# Shaping a nanobody against a Pseudomonas phospholipid transport protein

The target is the phospholipid transport system transporter-binding protein from Pseudomonas, possibly just one domain of it. The site is mostly helical and mixes leucines and other nonpolar residues with serines and charged side chains.

Target sequence: MTRGTLREVQSGGLALHGVIDMHVGAELRDAGRRLLAASAGRDVWVDCAAITQSSSVGLSLLLCWLRDARATGKQLQIRNLPDDMRQVAEVYGLLELLPLAD

Starting binder, a 123-residue nanobody: ELQLVESGGGLVQAGGSLTVSCAASGFTFSDSAMGWSRQAPGKERELVAAISFDGRTKYADTVKGRFTISRDNAKNTLYLQMNSLKPEDTAMYYCAAFVVYDNPEYFGLQRYWGQGTQVTVSG

A model of the two together, with the target as the first chain:
Amino acid sequence: MTRGTLREVQSGGLALHGVIDMHVGAELRDAGRRLLAASAGRDVWVDCAAITQSSSVGLSLLLCWLRDARATGKQLQIRNLPDDMRQVAEVYGLLELLPLAD
Amino acid sequence: ELQLVESGGGLVQAGGSLTVSCAASGFTFSDSAMGWSRQAPGKERELVAAISFDGRTKYADTVKGRFTISRDNAKNTLYLQMNSLKPEDTAMYYCAAFVVYDNPEYFGLQRYWGQGTQVTVSG
Repeated sequence: MTRGTLREVQSGGLALHGVIDMHVGAELRDAGRRLLAASAGRDVWVDCAAITQSSSVGLSLLLCWLRDARATGKQLQIRNLPDDMRQVAEVYGLLELLPLAD
Repeated sequence: ELQLVESGGGLVQAGGSLTVSCAASGFTFSDSAMGWSRQAPGKERELVAAISFDGRTKYADTVKGRFTISRDNAKNTLYLQMNSLKPEDTAMYYCAAFVVYDNPEYFGLQRYWGQGTQVTVSG
């Protein structure tokens, strides 16, 4: 099981990898906040395709980043949300509130 | 201590209107997504409407066009305006809060429910 990480693919473009659990949530939130705020452009995105395990912690992380992006004038898109995170979002009734790209 | 207190329920005739509200405390209301769910006797609780921290909304198909969810962050209050009420809308209406905890010791999402307010639509 690979510890969750966040990689900057390009300015304003981030990718999540690995296991997104409570052990990494706060540090990844802080790292993403800084990277999204530093983006040259207004449109930013997070790619979730390389997440191998996640739960409501992953959803919490994305919700935190949505607030962070709004606070600095960015429009965040979420790409490739994994099925297990979609199911959690559906159970809570939050899925349609997420700015999903596809 | 987190609290969600619904009010404004009652008996109303079909075709009528009613507003229910939810007073929230014990968390940062303006940072949280909020929602309304309802439960009729013998049925499972179902989502009615949800609203994000920044005002994006979602509605169940059965209430779309008739119900409006809104929030007042200055008053820490969530609202549901219900118009064109039908007997099928009879249910206990529950306020929900989706609180994100982002501390190093605890990072997660918790859903909290209020006690509910009864809406009964006759005729």

All structures here are computed, and every verdict on binding is a prediction drawn from a modelled interface, not a measurement. Residues are numbered sequentially along each chain, not by an antibody scheme. In each round, a script makes substitutions in the template, the best design so far.

## CDR2 and CDR3

Q: Would you keep the Thr57Glu variant or drop it?

A: Either way; predicted binding hardly shifts. Threonine and glutamate at this CDR2 position both only graze target Leu97, so the new charge seems to have little to act on. The starting design remains the template.

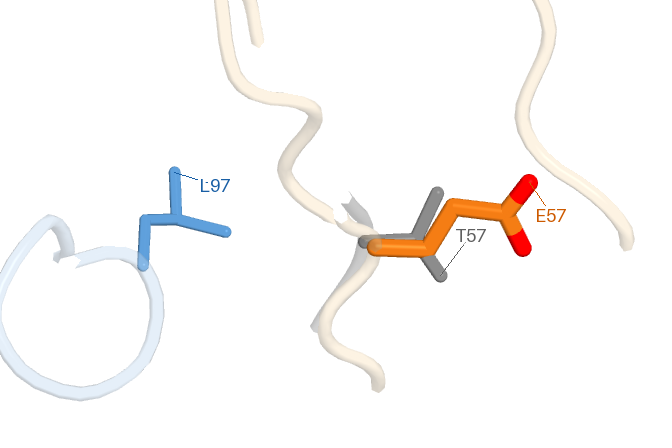
Thr57Glu beside target Leu97, with the old side chain in gray, the new one in orange and target residues in blue. Each close-up shows one of several predicted models, with close polar atoms joined by dashes; some don't hold up in repeat predictions, and the text doesn't count them.

Q: True or false: Phe98Leu with Phe107Ala, both in CDR3, makes a weaker binder.

A: True, it is predicted to be far weaker, and the pair is dropped. Leucine at 98 still rests on target Tyr92 and Leu94. Phe107, however, spans target Gly25, Ala26, Arg29, Val57, Ser60, Leu61 and Cys64, whereas alanine meets only Gly25 and makes a backbone hydrogen bond to Ser60. The salt bridge from binder Lys58 to target Glu96 also goes. Losing the broad ring is a plausible cause, though neither substitution is tested alone.

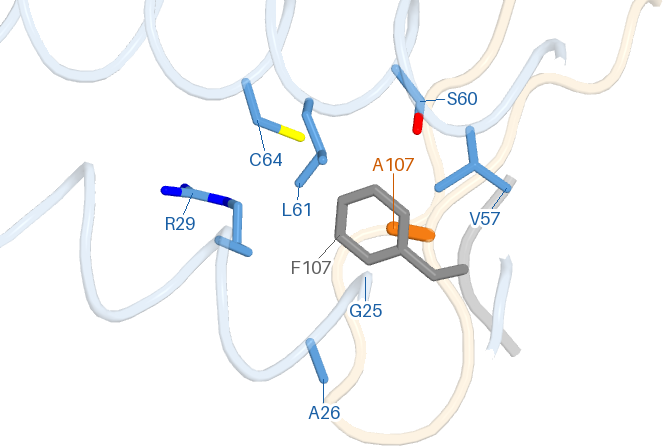
Phe107Ala among target Gly25, Ala26, Arg29, Val57, Ser60, Leu61 and Cys64.

Q: Does Asp102Glu, in CDR3, impair binding?

A: No, it improves predicted binding. Aspartate forms a salt bridge with target Arg29 alone. Glutamate, one methylene longer, bridges both Arg29 and Arg67 and lies against Arg29 and Cys64. Binder Pro104 also settles on target Ala26. The extra reach probably explains the gain, and Glu102 enters the template.

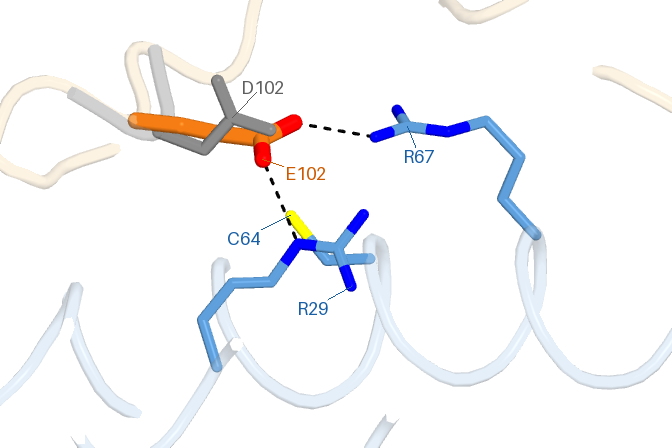
Asp102Glu with target Arg29, Cys64 and Arg67.

Q: Suppose Phe98Tyr and Phe107Pro were present in CDR3. Would this become a poorer binder?

A: Yes, a far poorer one by prediction, so neither is kept. The template's rings cover target Tyr92 and Leu94 and the patch around Gly25 and Leu61. The variant cannot be placed reliably on the target, leaving no new contacts to compare. Proline removes an aromatic ring and restricts the backbone, while tyrosine adds a polar hydroxyl; either could contribute.

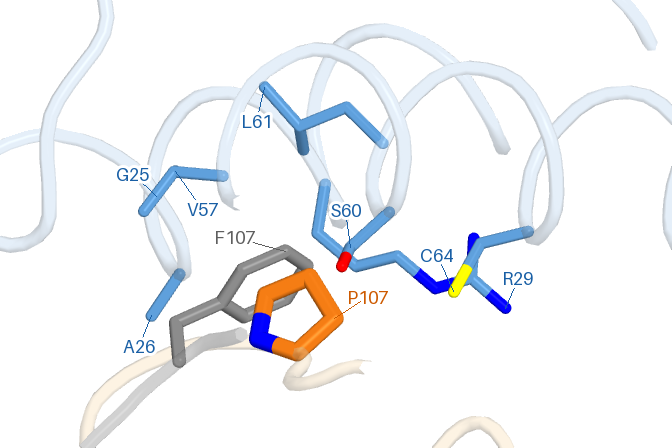
Phe107Pro with target Gly25, Ala26, Arg29, Val57, Ser60, Leu61 and Cys64.

## Around the target's arginines and leucines

Q: Assess whether Arg56Ser, in CDR2, damages binding.

A: It does; computed binding suffers. Arginine lies along target Leu97 and hydrogen bonds to its backbone. Serine scarcely reaches that residue, and binder Phe53 also loses contact with target Arg70. A long hydrogen bond donor appears useful here, and Arg56 stays.

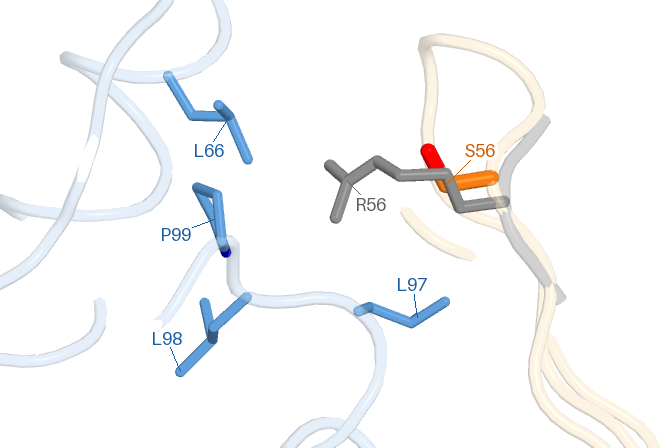
Arg56Ser near target Leu66, Leu97, Leu98 and Pro99.

Q: Would you keep the Asp31Trp variant or drop it?

A: Drop it; binding is expected to suffer. Both side chains at this CDR1 position touch target Arg67, but only aspartate makes a salt bridge with it. Binder Leu109 also comes away from target Leu59. Added bulk seems a poor exchange for the complementary charge.

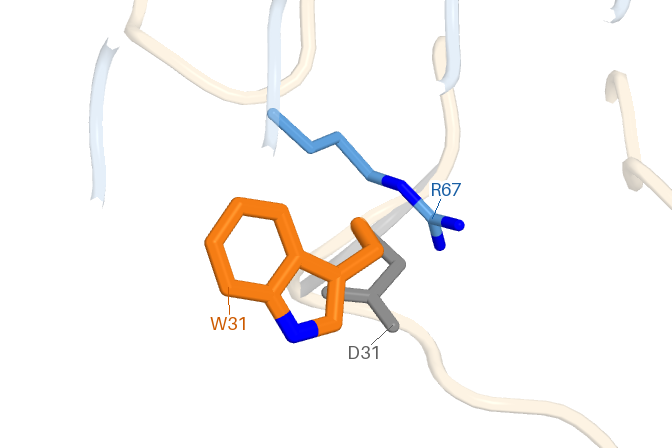
Asp31Trp beside target Arg67.

Q: True or false: Phe53Tyr with Asp54Gly, both in CDR2, weakens binding.

A: True, modelled binding becomes much weaker, and the template stands. Phe53 sits against target Leu66, Arg67 and Arg70. Tyrosine keeps the first two and adds hydrogen bonds to the backbone of target Leu63, Leu66 and Arg67. Glycine gives up the packing and salt bridge that Asp54 makes with target Arg70. Releasing that arginine at both positions may outweigh the new hydrogen bonds.

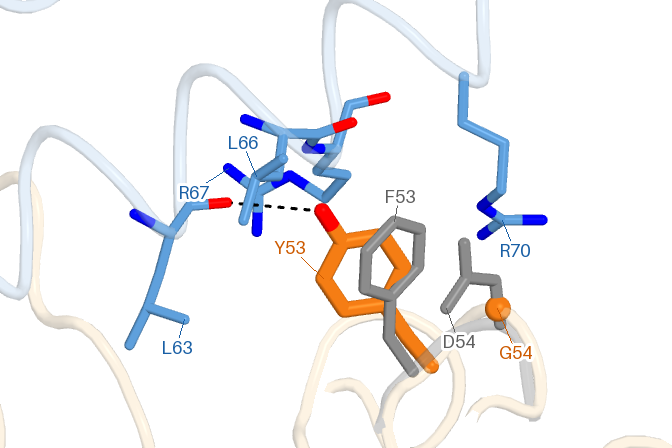
Phe53Tyr and Asp54Gly with target Leu63, Leu66, Arg67 and Arg70.

Q: Does Ala33Trp in CDR1, together with Gly108Asn in CDR3, impair binding?

A: No, predicted binding improves. Alanine only brushes target Leu94, whereas tryptophan covers Leu63, Leu66 and Leu94, a nonpolar cluster suited to a large ring. Glycine has little contact with target Ser60, whereas asparagine hydrogen bonds to target Ser56. Either change or both could supply the gain, and both join the template.

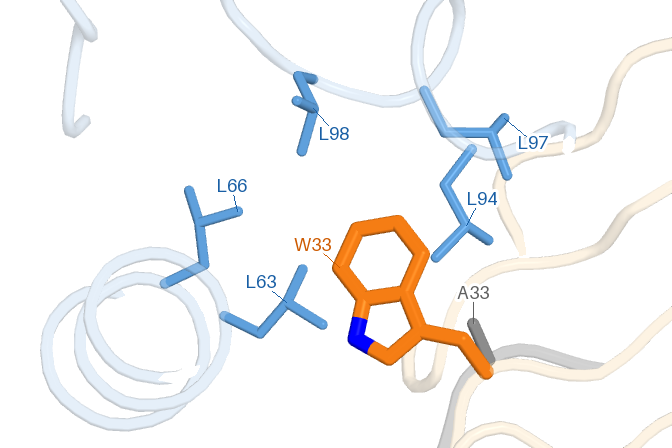
Ala33Trp among target Leu63, Leu66, Leu94, Leu97 and Leu98.

Q: Suppose Glu102Asn were present in CDR3. Would this become a poorer binder?

A: Yes, it is predicted to be poorer. The shorter, neutral asparagine loses the salt bridges to target Arg29 and Arg67 and the contact with Cys64, and merely skims Ala26 and Arg29. Taken with the aspartate comparison, this suggests that the position benefits from both charge and reach. Glu102 stays.

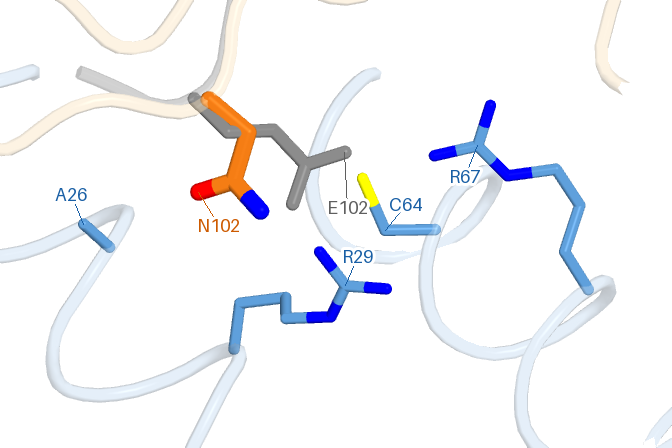
Glu102Asn with target Ala26, Arg29, Cys64 and Arg67.

## The CDR3 face and neighbouring CDR1

Q: Assess whether Trp33Phe in CDR1, with Phe107Thr in CDR3, damages binding.

A: It does; computed binding suffers greatly, and the pair is discarded. Phenylalanine at 33 still covers target leucines, trading Leu66 for Leu97. Threonine at 107 makes only glancing contact with target Gly25, Val57 and Ser60, where the ring presses on Gly25, Ala26, Arg29, Ser60 and Leu61. The contacts point toward position 107 as the larger loss, without isolating it.

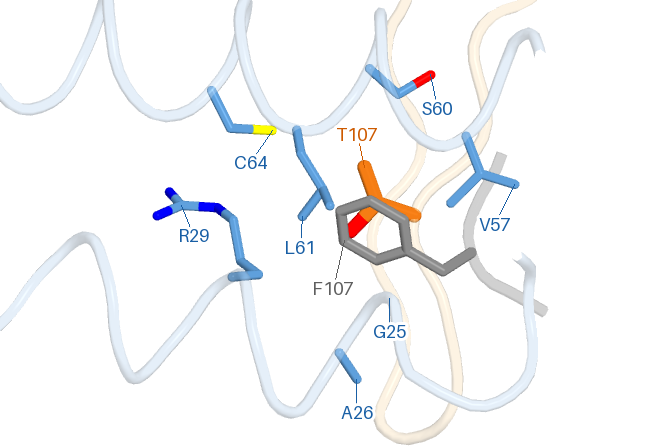
Phe107Thr among target Gly25, Ala26, Arg29, Val57, Ser60, Leu61 and Cys64.

Q: Would you keep the Arg111Met variant or drop it?

A: Drop it; predicted binding declines. Arginine and methionine at this CDR3 position both lie against target Tyr92, so the contacts do not explain the difference.

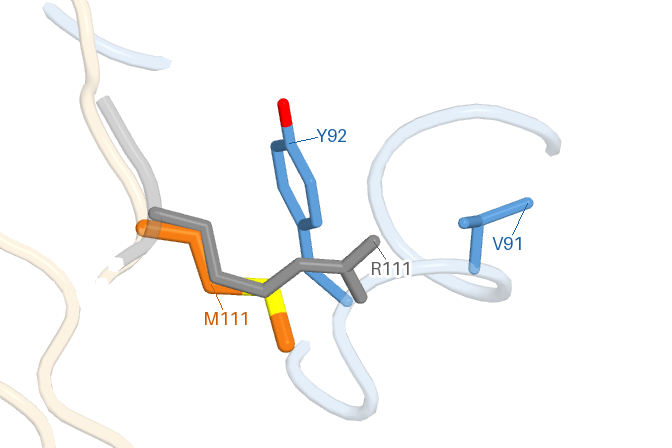
Arg111Met beside target Val91 and Tyr92.

Q: True or false: Val100Glu, in CDR3, makes a weaker binder.

A: False, it is predicted to be stronger. Valine touches target Ser60, Leu63 and Cys64. Glutamate keeps the last two and adds a salt bridge to target Arg67. Its methylenes seem to do much of valine's job while its tip pairs with a nearby charge. Binder Trp33 also gains contact with target Leu98, and binder Phe107 with target Cys64. Glu100 enters the template.

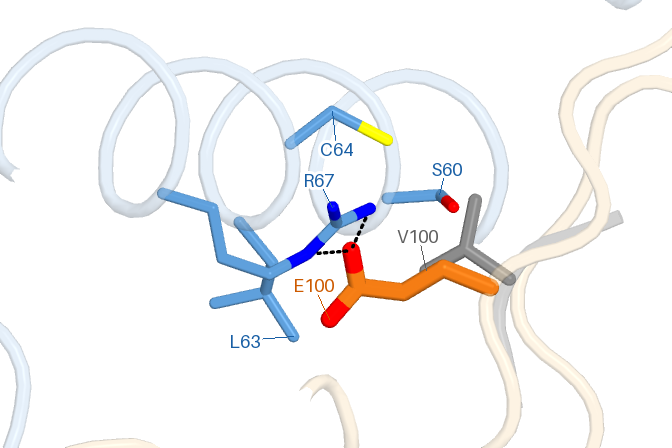
Val100Glu with target Ser60, Leu63, Cys64 and Arg67.

## Across CDR2 and CDR3

Q: Does Thr57Asn, in CDR2, impair binding?

A: No; modelled binding is left essentially intact. Like threonine and glutamate, asparagine makes only faint contact with target Leu97, which fits a position at the margin of the interface. The template keeps Thr57.

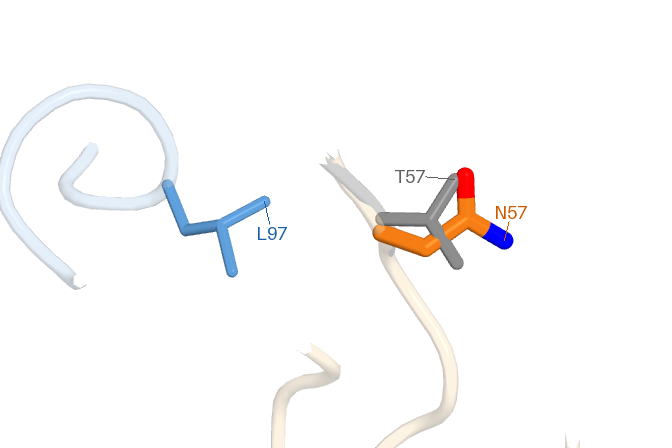
Thr57Asn beside target Leu97.

Q: Suppose Phe53Leu were present in CDR2. Would this become a poorer binder?

A: Yes, a much poorer one is predicted. Leucine retains contact with target Arg70 but loses Leu66 and Arg67. The salt bridge from binder Asp31 to target Arg67 also disappears, as does the contact between binder Trp33 and target Leu98. This single substitution suggests that being nonpolar is not enough and that the broad, flat ring matters. Phe53 stays.

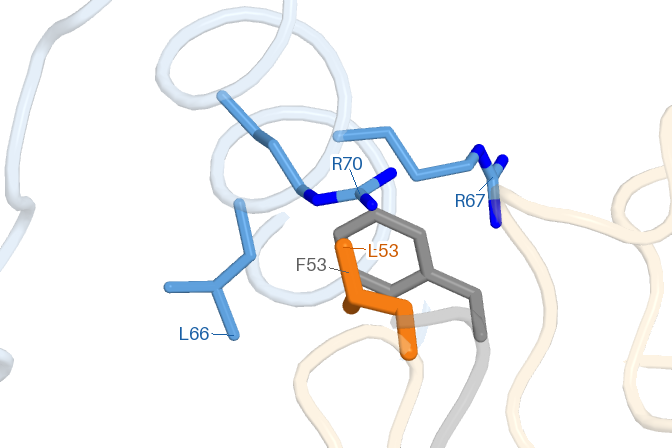
Phe53Leu with target Leu66, Arg67 and Arg70.

Q: Assess whether Phe53Tyr in CDR2, with Phe98Leu in CDR3, damages binding.

A: It does; expected binding falls, and neither is kept. Tyrosine preserves the contacts with target Leu66, Arg67 and Arg70 and adds a hydrogen bond to the Leu66 backbone. Leucine still meets target Tyr92 and Leu94. Only the contact between binder framework residue Leu47 and target Gly93 is lost, so the contacts offer little explanation, and either substitution could be responsible.

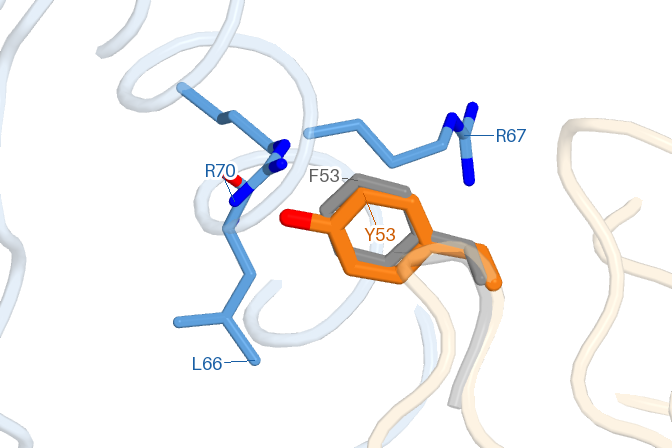
Phe53Tyr with target Leu66, Arg67 and Arg70.

Q: Would you keep or drop a variant with Glu102Asp and Phe107Ile, both in CDR3?

A: Drop it; predicted binding suffers badly. Aspartate keeps the salt bridge to target Arg29 but loses Arg67 and Cys64, echoing the earlier comparison of these acids. Isoleucine covers most of the ring's patch but misses target Ala26. Binder Pro104 also leaves that alanine, and binder Asn108 loses hydrogen bonds to target Ser56 and Val57. Together the substitutions appear to loosen the loop's fit.

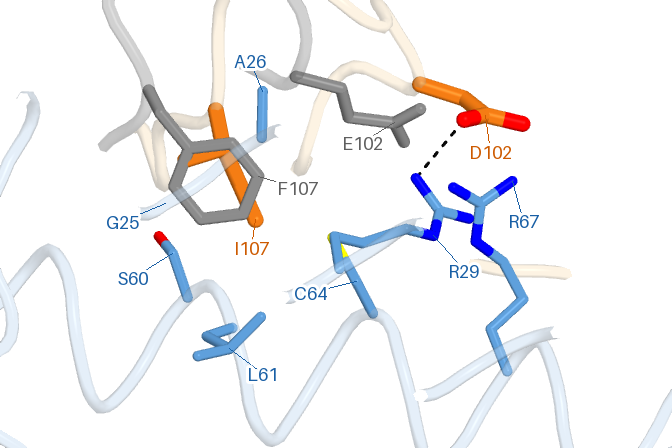
Phe107Ile and Glu102Asp with target Gly25, Ala26, Arg29, Ser60, Leu61, Cys64 and Arg67.

## The whole interface

The best design carries Ala33Trp, Val100Glu, Asp102Glu and Gly108Asn. It is predicted to bind far better than the starting nanobody, and its interface is modelled with confidence.

Final sequence: ELQLVESGGGLVQAGGSLTVSCAASGFTFSDSWMGWSRQAPGKERELVAAISFDGRTKYADTVKGRFTISRDNAKNTLYLQMNSLKPEDTAMYYCAAFVEYENPEYFNLQRYWGQGTQVTVSG

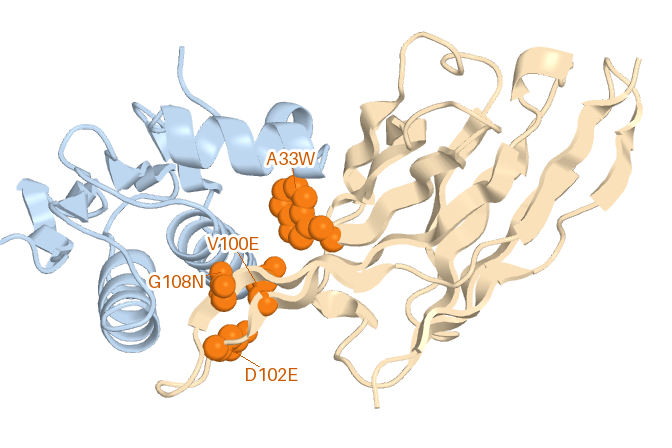
The final complex, with the target in pale blue, the binder in pale orange and side chains that differ from the start as orange spheres.

The predictions favor acidic side chains facing the target's arginines. Binder Glu102 reaches target Arg29 and Arg67, and binder Glu100 and Asp31 also pair with Arg67; single substitutions support each choice. Binder Asp54 pairs with target Arg70, though it is tested only alongside another change.

They also favor broad aromatic rings: binder Phe53 against target Leu66, Arg67 and Arg70, binder Trp33 on the leucine cluster, binder Phe98 by target Tyr92 and Leu94, and binder Phe107 between target Gly25 and Leu61. Only Phe53 is tested alone. Around these rings, the preferred design keeps Arg56 at the backbone of target Leu97, Arg111 against target Tyr92 and, on paired evidence, Asn108 at target Ser56. Binder position 57 tolerates both replacements tried.

The predictions argue against removing the negative charge at binder positions 31 or 102, shortening Glu102, swapping Phe53 for leucine, or trading Arg56 and Arg111 for the neutral residues tried. They also counsel leaving Phe107 in place, since every pair of substitutions that replaces it is computed to bind far worse.